# Reshaping a minibinder against a bacterial methyltransferase

A tyrosine flanked by two prolines marks a loop of the target, a bacterial class I SAM-dependent methyltransferase. Nearby lie leucine-rich helices and loops bearing several arginines.

Target sequence: MSSASSSRGAYVFVARKGRSVAGRLGVLRRLEAADGRLARHTRTLFAIHDVDDLAALDVPWWVYGAAERVERFLRERGGRARVFEYGSGASTLWLASRAGEVHSVEHHPAFADLMADRVSGLPRVSLRQVPAQPATDGRPATPSRRHGHRGLDFTEYVRAIDTVPGEFDLIVVDGRAREQCLAHSAGRLAADGLLVFDNSNRRRYDAALRHCGLHVERIRGAAPCLPYPTETALLTRLPGSGDERAPG

Starting minibinder: ELSLDFRRELGKFFDFLFDPSLSSFEITNENETVTYTKNDDGTLRLVFTIKDDDGDINVFTWVLPIGNDDEIYLVIFYIFAVIFYILNRR

Structure prediction before any mutation:
Amino acid sequence: MSSASSSRGAYVFVARKGRSVAGRLGVLRRLEAADGRLARHTRTLFAIHDVDDLAALDVPWWVYGAAERVERFLRERGGRARVFEYGSGASTLWLASRAGEVHSVEHHPAFADLMADRVSGLPRVSLRQVPAQPATDGRPATPSRRHGHRGLDFTEYVRAIDTVPGEFDLIVVDGRAREQCLAHSAGRLAADGLLVFDNSNRRRYDAALRHCGLHVERIRGAAPCLPYPTETALLTRLPGSGDERAPG
Amino acid sequence: ELSLDFRRELGKFFDFLFDPSLSSFEITNENETVTYTKNDDGTLRLVFTIKDDDGDINVFTWVLPIGNDDEIYLVIFYIFAVIFYILNRR
């Protein structure tokens, strides 16, 4: 009875009551008219409890400053960028209208089914379900520390990029096994490409980011649907990395 | 019941805000804790302690102004949204 469903219902009631009071004081008119960063961000915190509001956001769940940089990057490429994405979600839909092709992999079966429905009318999106596999001897080559993933091996997930030939203009690392995904995919980034690594602030990723051979720019700030500041890193090729672009 | 829990936490927050003898207000769920403190310069400091989906602990800090006219209502709504977030995230 002290369930989440009761909690969600009561929150909506309180929020409506707060808006009614604010309306009598003129506050609601100011808040509804506000276009500032704080007002927009605050509205996303309420949207996480309403499916229709979430769908209408049309934003990736990265730090806003990073998303703005990625949007500019994609626009500069005329909407024709080749994208590989580890971890599907809001960013997949956001990319679909801004890139030339989006290759996305999702490890979670139920979420992959949901996303497949969402992208079914989007010819630029190729969504693949690549679940973790049981480890051969209980010792996975690519493990995950997430609860419920013990003994699961994400090696096939990490290597999913190998099934799509050529280099990518944008690589997104926002799923499972991010350290290994970064290390494995860095060489597939085009010379002028951009890699997005979400939650780069987590200390477990420090070594992977330090040793990946790319320039790392950490962008801190607010992100949709989270009340605390977080971090998204943008990674680019270093000059003189010894990389020679493959033809085409 | 959420309405009672939410009102109770709001009451504690306002007690903290207006009673100088109360040094902090804290609200938590299974994986996330927010601690509010008042800075000497009139700003409000929020410290988030978050257990991420890999089990690691991450700490974030947000500093909010609470003294200006047209922004105060947005800040108040943001603070309410944070309390709501914590209570509904378990």

The binder initially lays two strands over that loop, Pro227–Tyr228–Pro229, turns the acidic loop between them toward the arginines, and rests its second helix against the target's helices. Every structure and effect on binding described here is a computed estimate, not a measurement. Each trial makes one replacement in the template, the best design so far.

## Trial 1: Glu32Tyr

Glu32Tyr is predicted to be harmful, so the template stays. Glutamate, on the binder's second strand, only grazes target Tyr228. The variant cannot be placed reliably, leaving the cause unclear.

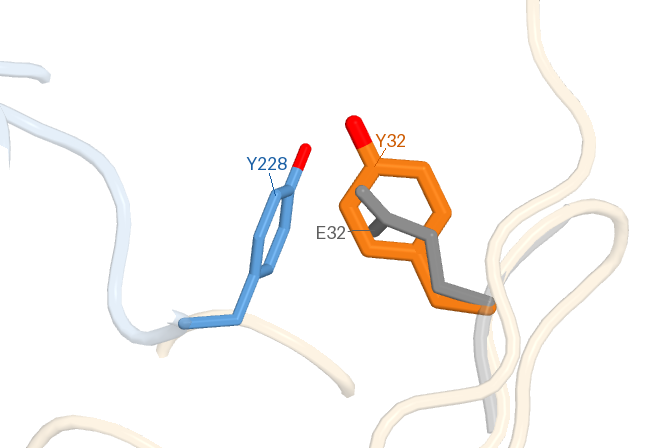
Glu32Tyr near target Tyr228, with the old side chain gray, the new one orange and the target's residues blue. In every panel, a dashed line is a polar contact in that particular model; the text goes by what most predictions agree on, which may be fewer bonds.

## Trial 2: Ser3Gly

With Ser3Gly, the modelled interaction gets stronger, and this variant becomes the template. Serine, in the first helix, brushes target Val14, while glycine has no lasting contact. Binder Leu74 also leaves target Leu31. These changes do not explain the gain.

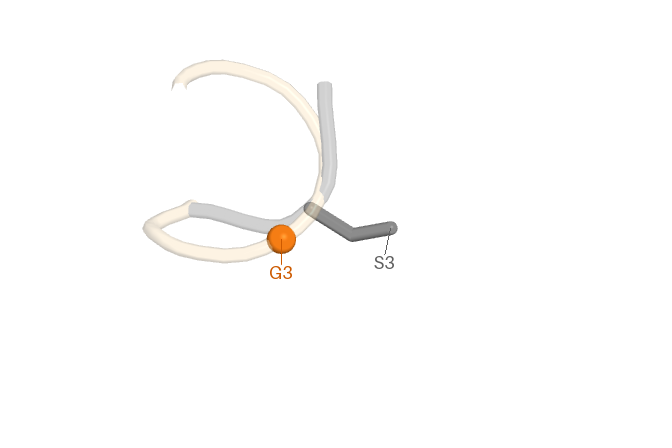
Ser3Gly, with no target residue close enough to draw.

## Trial 3: Phe48Leu

Phe48Leu is expected to give a weaker binder and is dropped. Both side chains pack against target Pro227 and Tyr228 from the third strand, but the pose shifts. Binder Asp54 and Asp56 lose salt bridges to target Arg176 and Arg204, respectively, and binder Trp62 trades its hydrogen bond to Pro227 for packing. The aromatic ring may help position these other residues.

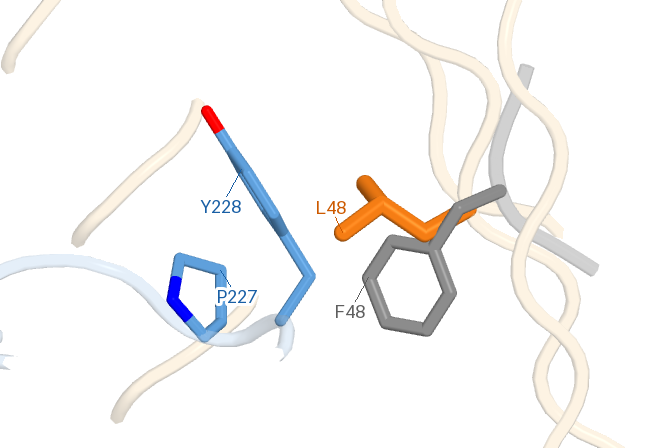
Phe48Leu beside target Pro227 and Tyr228.

## Trial 4: Tyr78Lys

Tyr78Lys is predicted to be severely damaging and is discarded. From the second helix, tyrosine contacts target Leu38, Leu45 and Pro227 and hydrogen-bonds to the proline's backbone. Lysine yields no dependable pose, plausibly because a flexible, charged chain suits this nonpolar patch poorly.

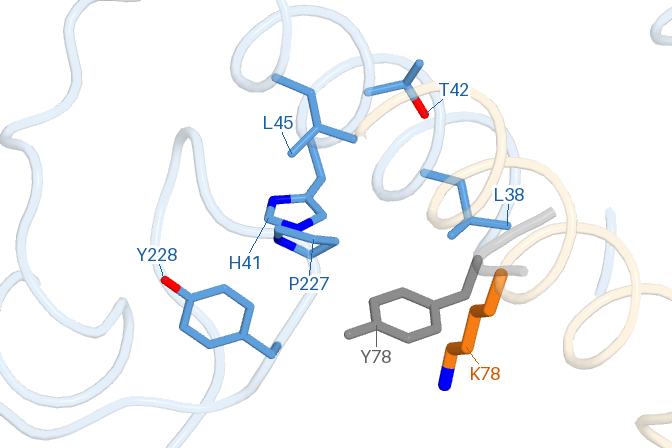
Tyr78Lys among target Leu38, His41, Thr42, Leu45, Pro227 and Tyr228.

## Trial 5: Asp52Asn

The modelled interaction gets much weaker with Asp52Asn, so aspartate stays. This third-strand residue lies against target Arg202 and forms a salt bridge with it. Asparagine is similar in size but neutral, suggesting that charge matters, although the variant's pose is uncertain.

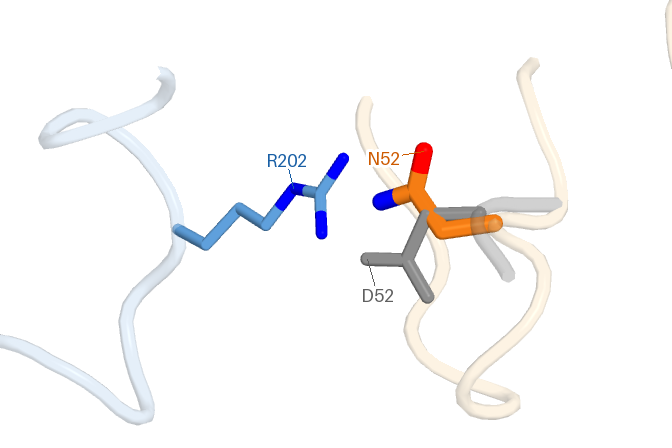
Asp52Asn overlaid on the template's pose, beside target Arg202.

## Trial 6: Leu74Phe

Leu74Phe weakens the modelled interaction and is set aside. Leucine, in the second helix, meets target Leu38 and Ala39, whereas phenylalanine meets Leu31 in a shifted pose. Binder Phe60 loses target Pro229, and binder Trp62 loses both Tyr228 and its hydrogen bond to Pro227. Extra bulk may displace the strands.

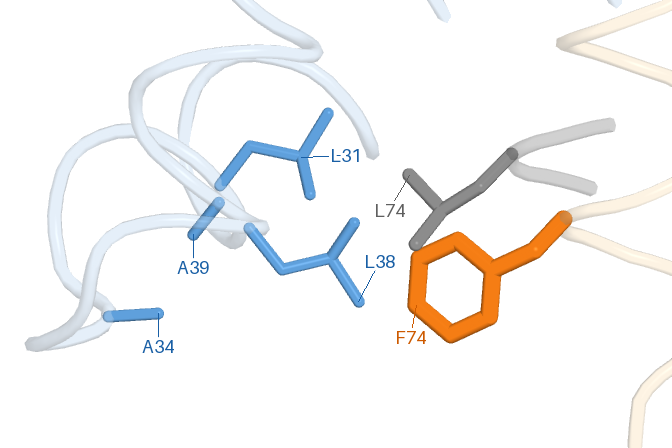
Leu74Phe with target Leu31, Ala34, Leu38 and Ala39.

## Trial 7: Tyr73Trp

A weaker binder is expected from Tyr73Trp, leaving the template unchanged. This second-helix position switches from target Arg30 to Val27, while binder Trp62 loses contact with target Tyr228. That distant loss may outweigh the new nonpolar contact.

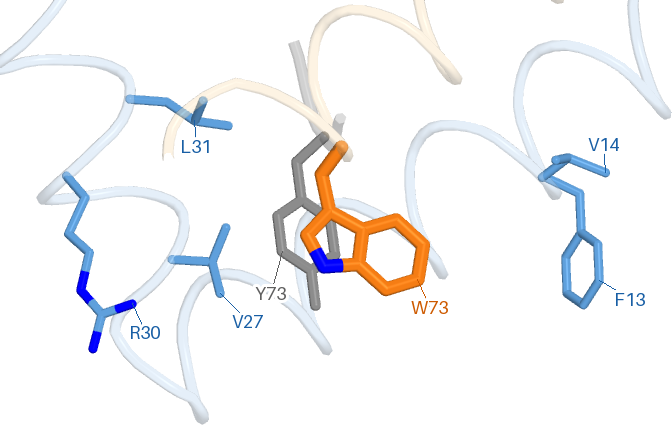
Tyr73Trp among target Phe13, Val14, Val27, Arg30 and Leu31.

## Trial 8: Glu71Gln

Glu71Gln is predicted to be harmless, but brings no gain and is not kept. Neither residue steadily engages the target from this binder loop, probably making the charge dispensable.

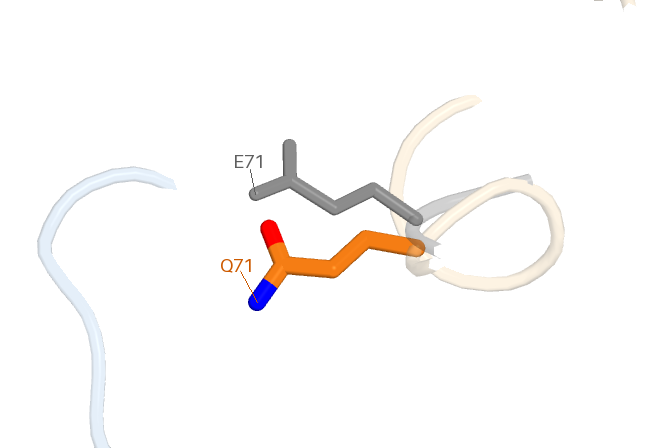
Glu71Gln, with no target residue near enough to show.

## Trial 9: Phe60Glu

Phe60Glu makes the modelled interaction much stronger and joins the template. Phenylalanine, on the fourth strand, rests against target Tyr228 and Pro229. In a shifted pose, glutamate retains those contacts while adding a hydrogen bond to target Asn201 and a salt bridge to Arg220. Its methylene groups apparently supply enough packing while its carboxylate reaches polar partners.

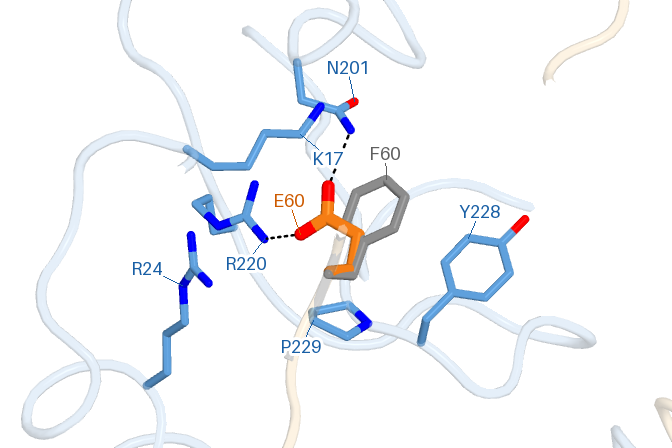
Phe60Glu with target Lys17, Arg24, Asn201, Arg220, Tyr228 and Pro229.

## Trial 10: Phe77Leu

Phe77Leu is predicted to be tolerated, without benefit, so phenylalanine remains. As the binder shifts, this second-helix position exchanges target Thr42 and Phe46 for Val27 and Leu31. One largely nonpolar patch may compensate for another.

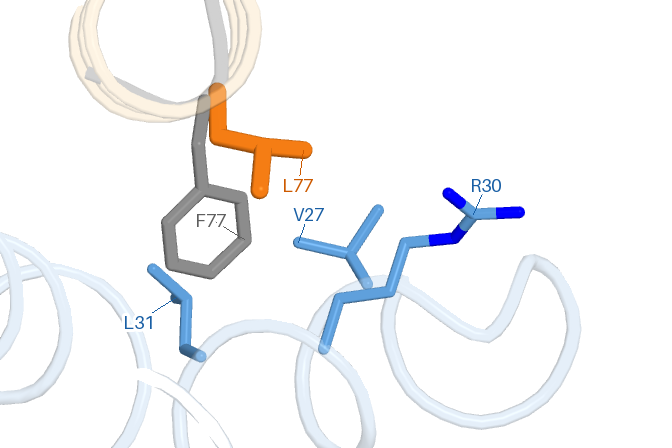
Phe77Leu near target Val27, Arg30 and Leu31.

## Trial 11: Phe84Ile

The modelled interaction is about as strong with Phe84Ile, which is not adopted. Late in the second helix, isoleucine keeps target Phe46 and adds His49. The pose shifts, and binder Tyr85 gains target Ile48, but binder Phe77 and Val82 lose Phe46 and Pro227, respectively. Gains and losses seem to balance.

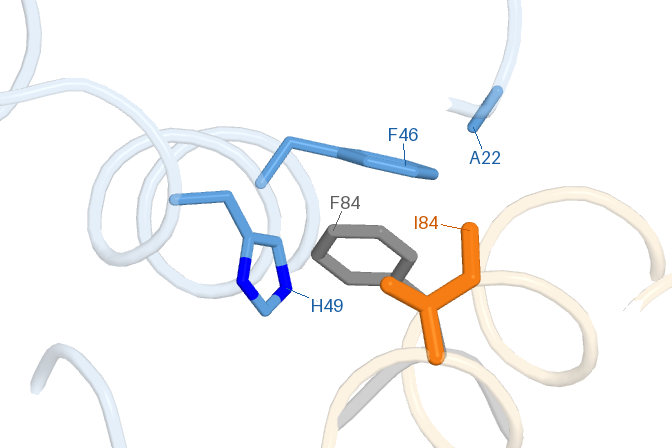
Phe84Ile beside target Ala22, Phe46 and His49.

## Trial 12: Tyr85Glu

The Tyr85Glu variant is expected to be a far weaker binder and is rejected. Tyrosine reaches target Pro227 from the second helix, whereas glutamate merely skims target His49 in an altered pose. Aromatic rings pair well with proline, so losing that pairing is a likely cause.

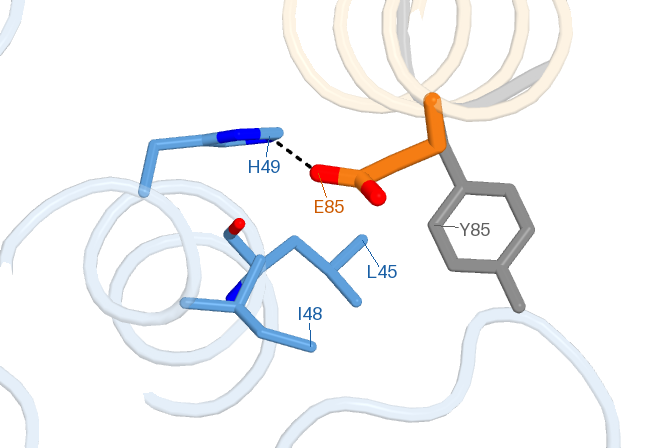
Tyr85Glu near target Leu45, Ile48 and His49.

## Trial 13: Asp54Glu

Asp54Glu is predicted to be advantageous and is carried forward. In the binder's acidic loop, aspartate forms salt bridges with target Arg176 and Arg204 and hydrogen-bonds to the Arg146 backbone. Glutamate keeps the Arg176 bridge and packing against Arg204, but hydrogen-bonds to target Ser144 and the Arg145 backbone. The pose shifts, and binder Asp53 takes up a bridge to Arg204. The longer reach may let the acids share their partners better.

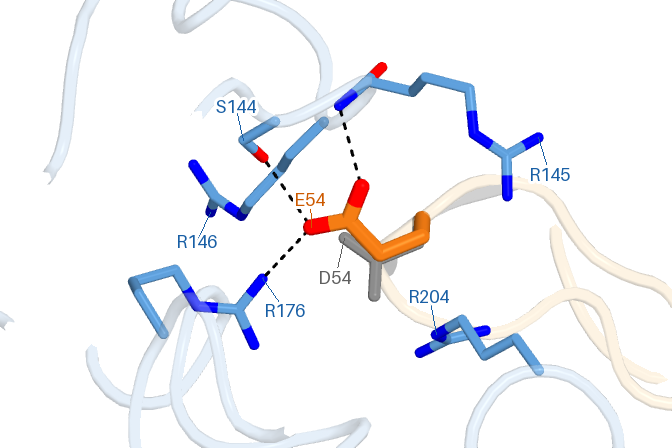
Asp54Glu among target Ser144, Arg145, Arg146, Arg176 and Arg204.

## Trial 14: Phe84Val

Phe84Val is predicted to be roughly neutral, and the template stands. Despite a shift in pose, valine contacts target Phe46 as phenylalanine does. Together with the isoleucine result, this suggests that a smaller nonpolar side chain suffices.

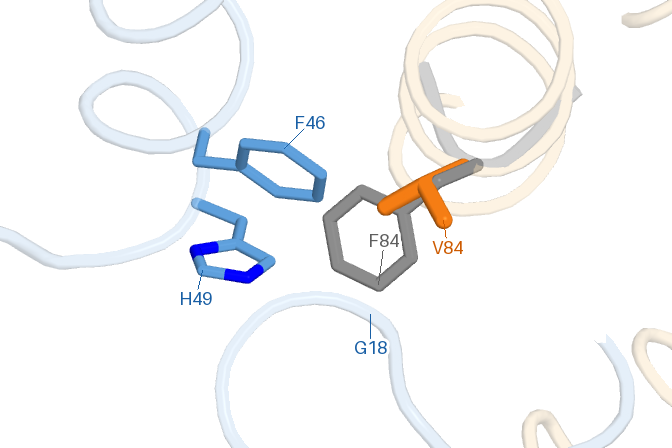
Phe84Val with target Gly18, Phe46 and His49.

## Trial 15: Trp62Thr

With Trp62Thr, the modelled interaction gets weaker, so tryptophan stays. From the fourth strand, it covers target Ala222, Tyr228 and Pro229 and hydrogen-bonds to the Pro227 backbone. Threonine hardly reaches this loop, and a new hydrogen bond between binder Asn88 and target His49 apparently cannot compensate.

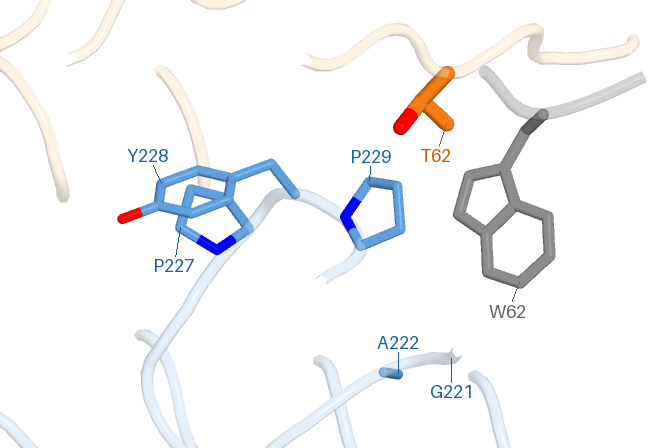
Trp62Thr beside target Gly221, Ala222, Pro227, Tyr228 and Pro229.

## Trial 16: Ala81Ile

Ala81Ile is predicted to be very harmful and is discarded. Alanine, in the second helix, nestles against target Leu45 and Phe46. Isoleucine keeps both and adds Thr42, while binder Tyr78 and Asn88 gain target His41 and His49, respectively. However, binder Val82 loses target Pro227. The contacts alone do not explain so large a penalty, though crowding is plausible.

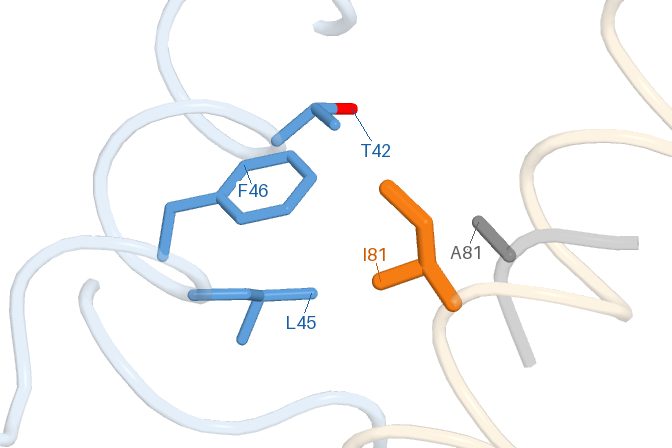
Ala81Ile against target Thr42, Leu45 and Phe46.

## Trial 17: Phe77Leu

On the template carrying Glu54, Phe77Leu again leaves the modelled strength essentially unchanged and is not retained. Phenylalanine now only brushes target Arg30 and Thr42, while leucine settles against Thr42. The ring seems to offer little advantage here.

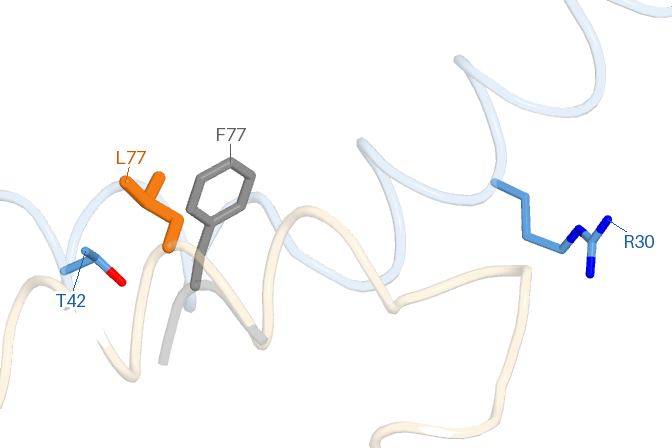
Phe77Leu near target Arg30 and Thr42.

## Trial 18: Phe48Leu

In the current template, Phe48Leu is predicted to be highly damaging and is rejected. Leucine keeps target Tyr228 but loses Pro227, and the pose shifts. Binder Asp52 and Asp53 lose their bridges to target Arg204, and binder Glu60 leaves Tyr228. New contacts from binder Glu32, Asp56 and Asn58 seem insufficient, again suggesting that the ring positions the wider interface.

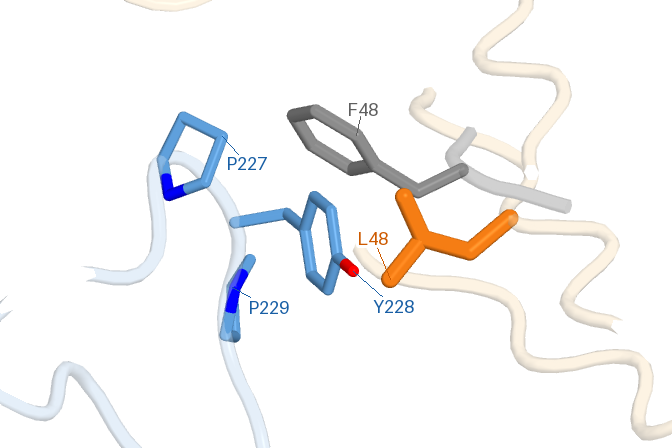
Phe48Leu with target Pro227, Tyr228 and Pro229.

## The best design: Ser3Gly + Asp54Glu + Phe60Glu

Final sequence: ELGLDFRRELGKFFDFLFDPSLSSFEITNENETVTYTKNDDGTLRLVFTIKDDEGDINVETWVLPIGNDDEIYLVIFYIFAVIFYILNRR

This design has a confidently predicted interface and is expected to be a much stronger binder than the starting one.

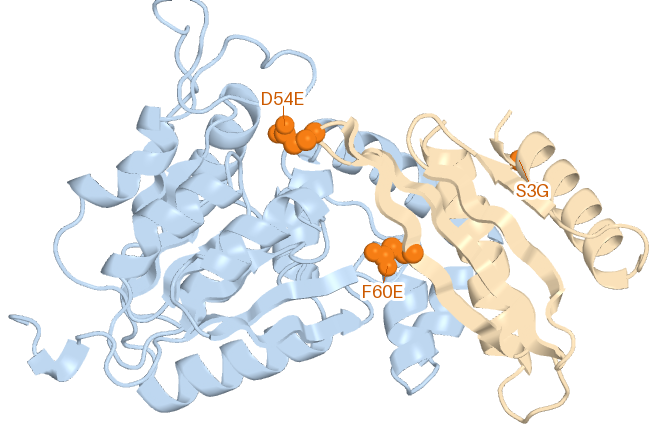
The final complex, with the target pale blue, the binder pale orange and the changed side chains of Ser3Gly + Asp54Glu + Phe60Glu as orange spheres.

## What this target wants from a binder

The predictions favor aromatic side chains around the target's Pro227–Tyr228–Pro229 loop, supplied by binder Phe48, Trp62, Tyr78 and Tyr85, with nonpolar support from Ile50 and Val82. Against the target's helices, they favor a small residue at binder position 81 and leucine over phenylalanine at 74. Positions 77 and 84 accept smaller nonpolar residues.

Facing the target's arginines, acids are favored: binder Asp52 at Arg202 and Arg204, Glu54 at Arg176, and Glu60 at Arg220, with further salt bridges from binder Asp53 and Asp56. Glycine is preferred at binder position 3, for no evident reason.

The models argue against neutralizing binder Asp52, shrinking Phe48 or Trp62, putting charge in place of Tyr78 or Tyr85, and adding bulk at positions 32, 73, 74 or 81.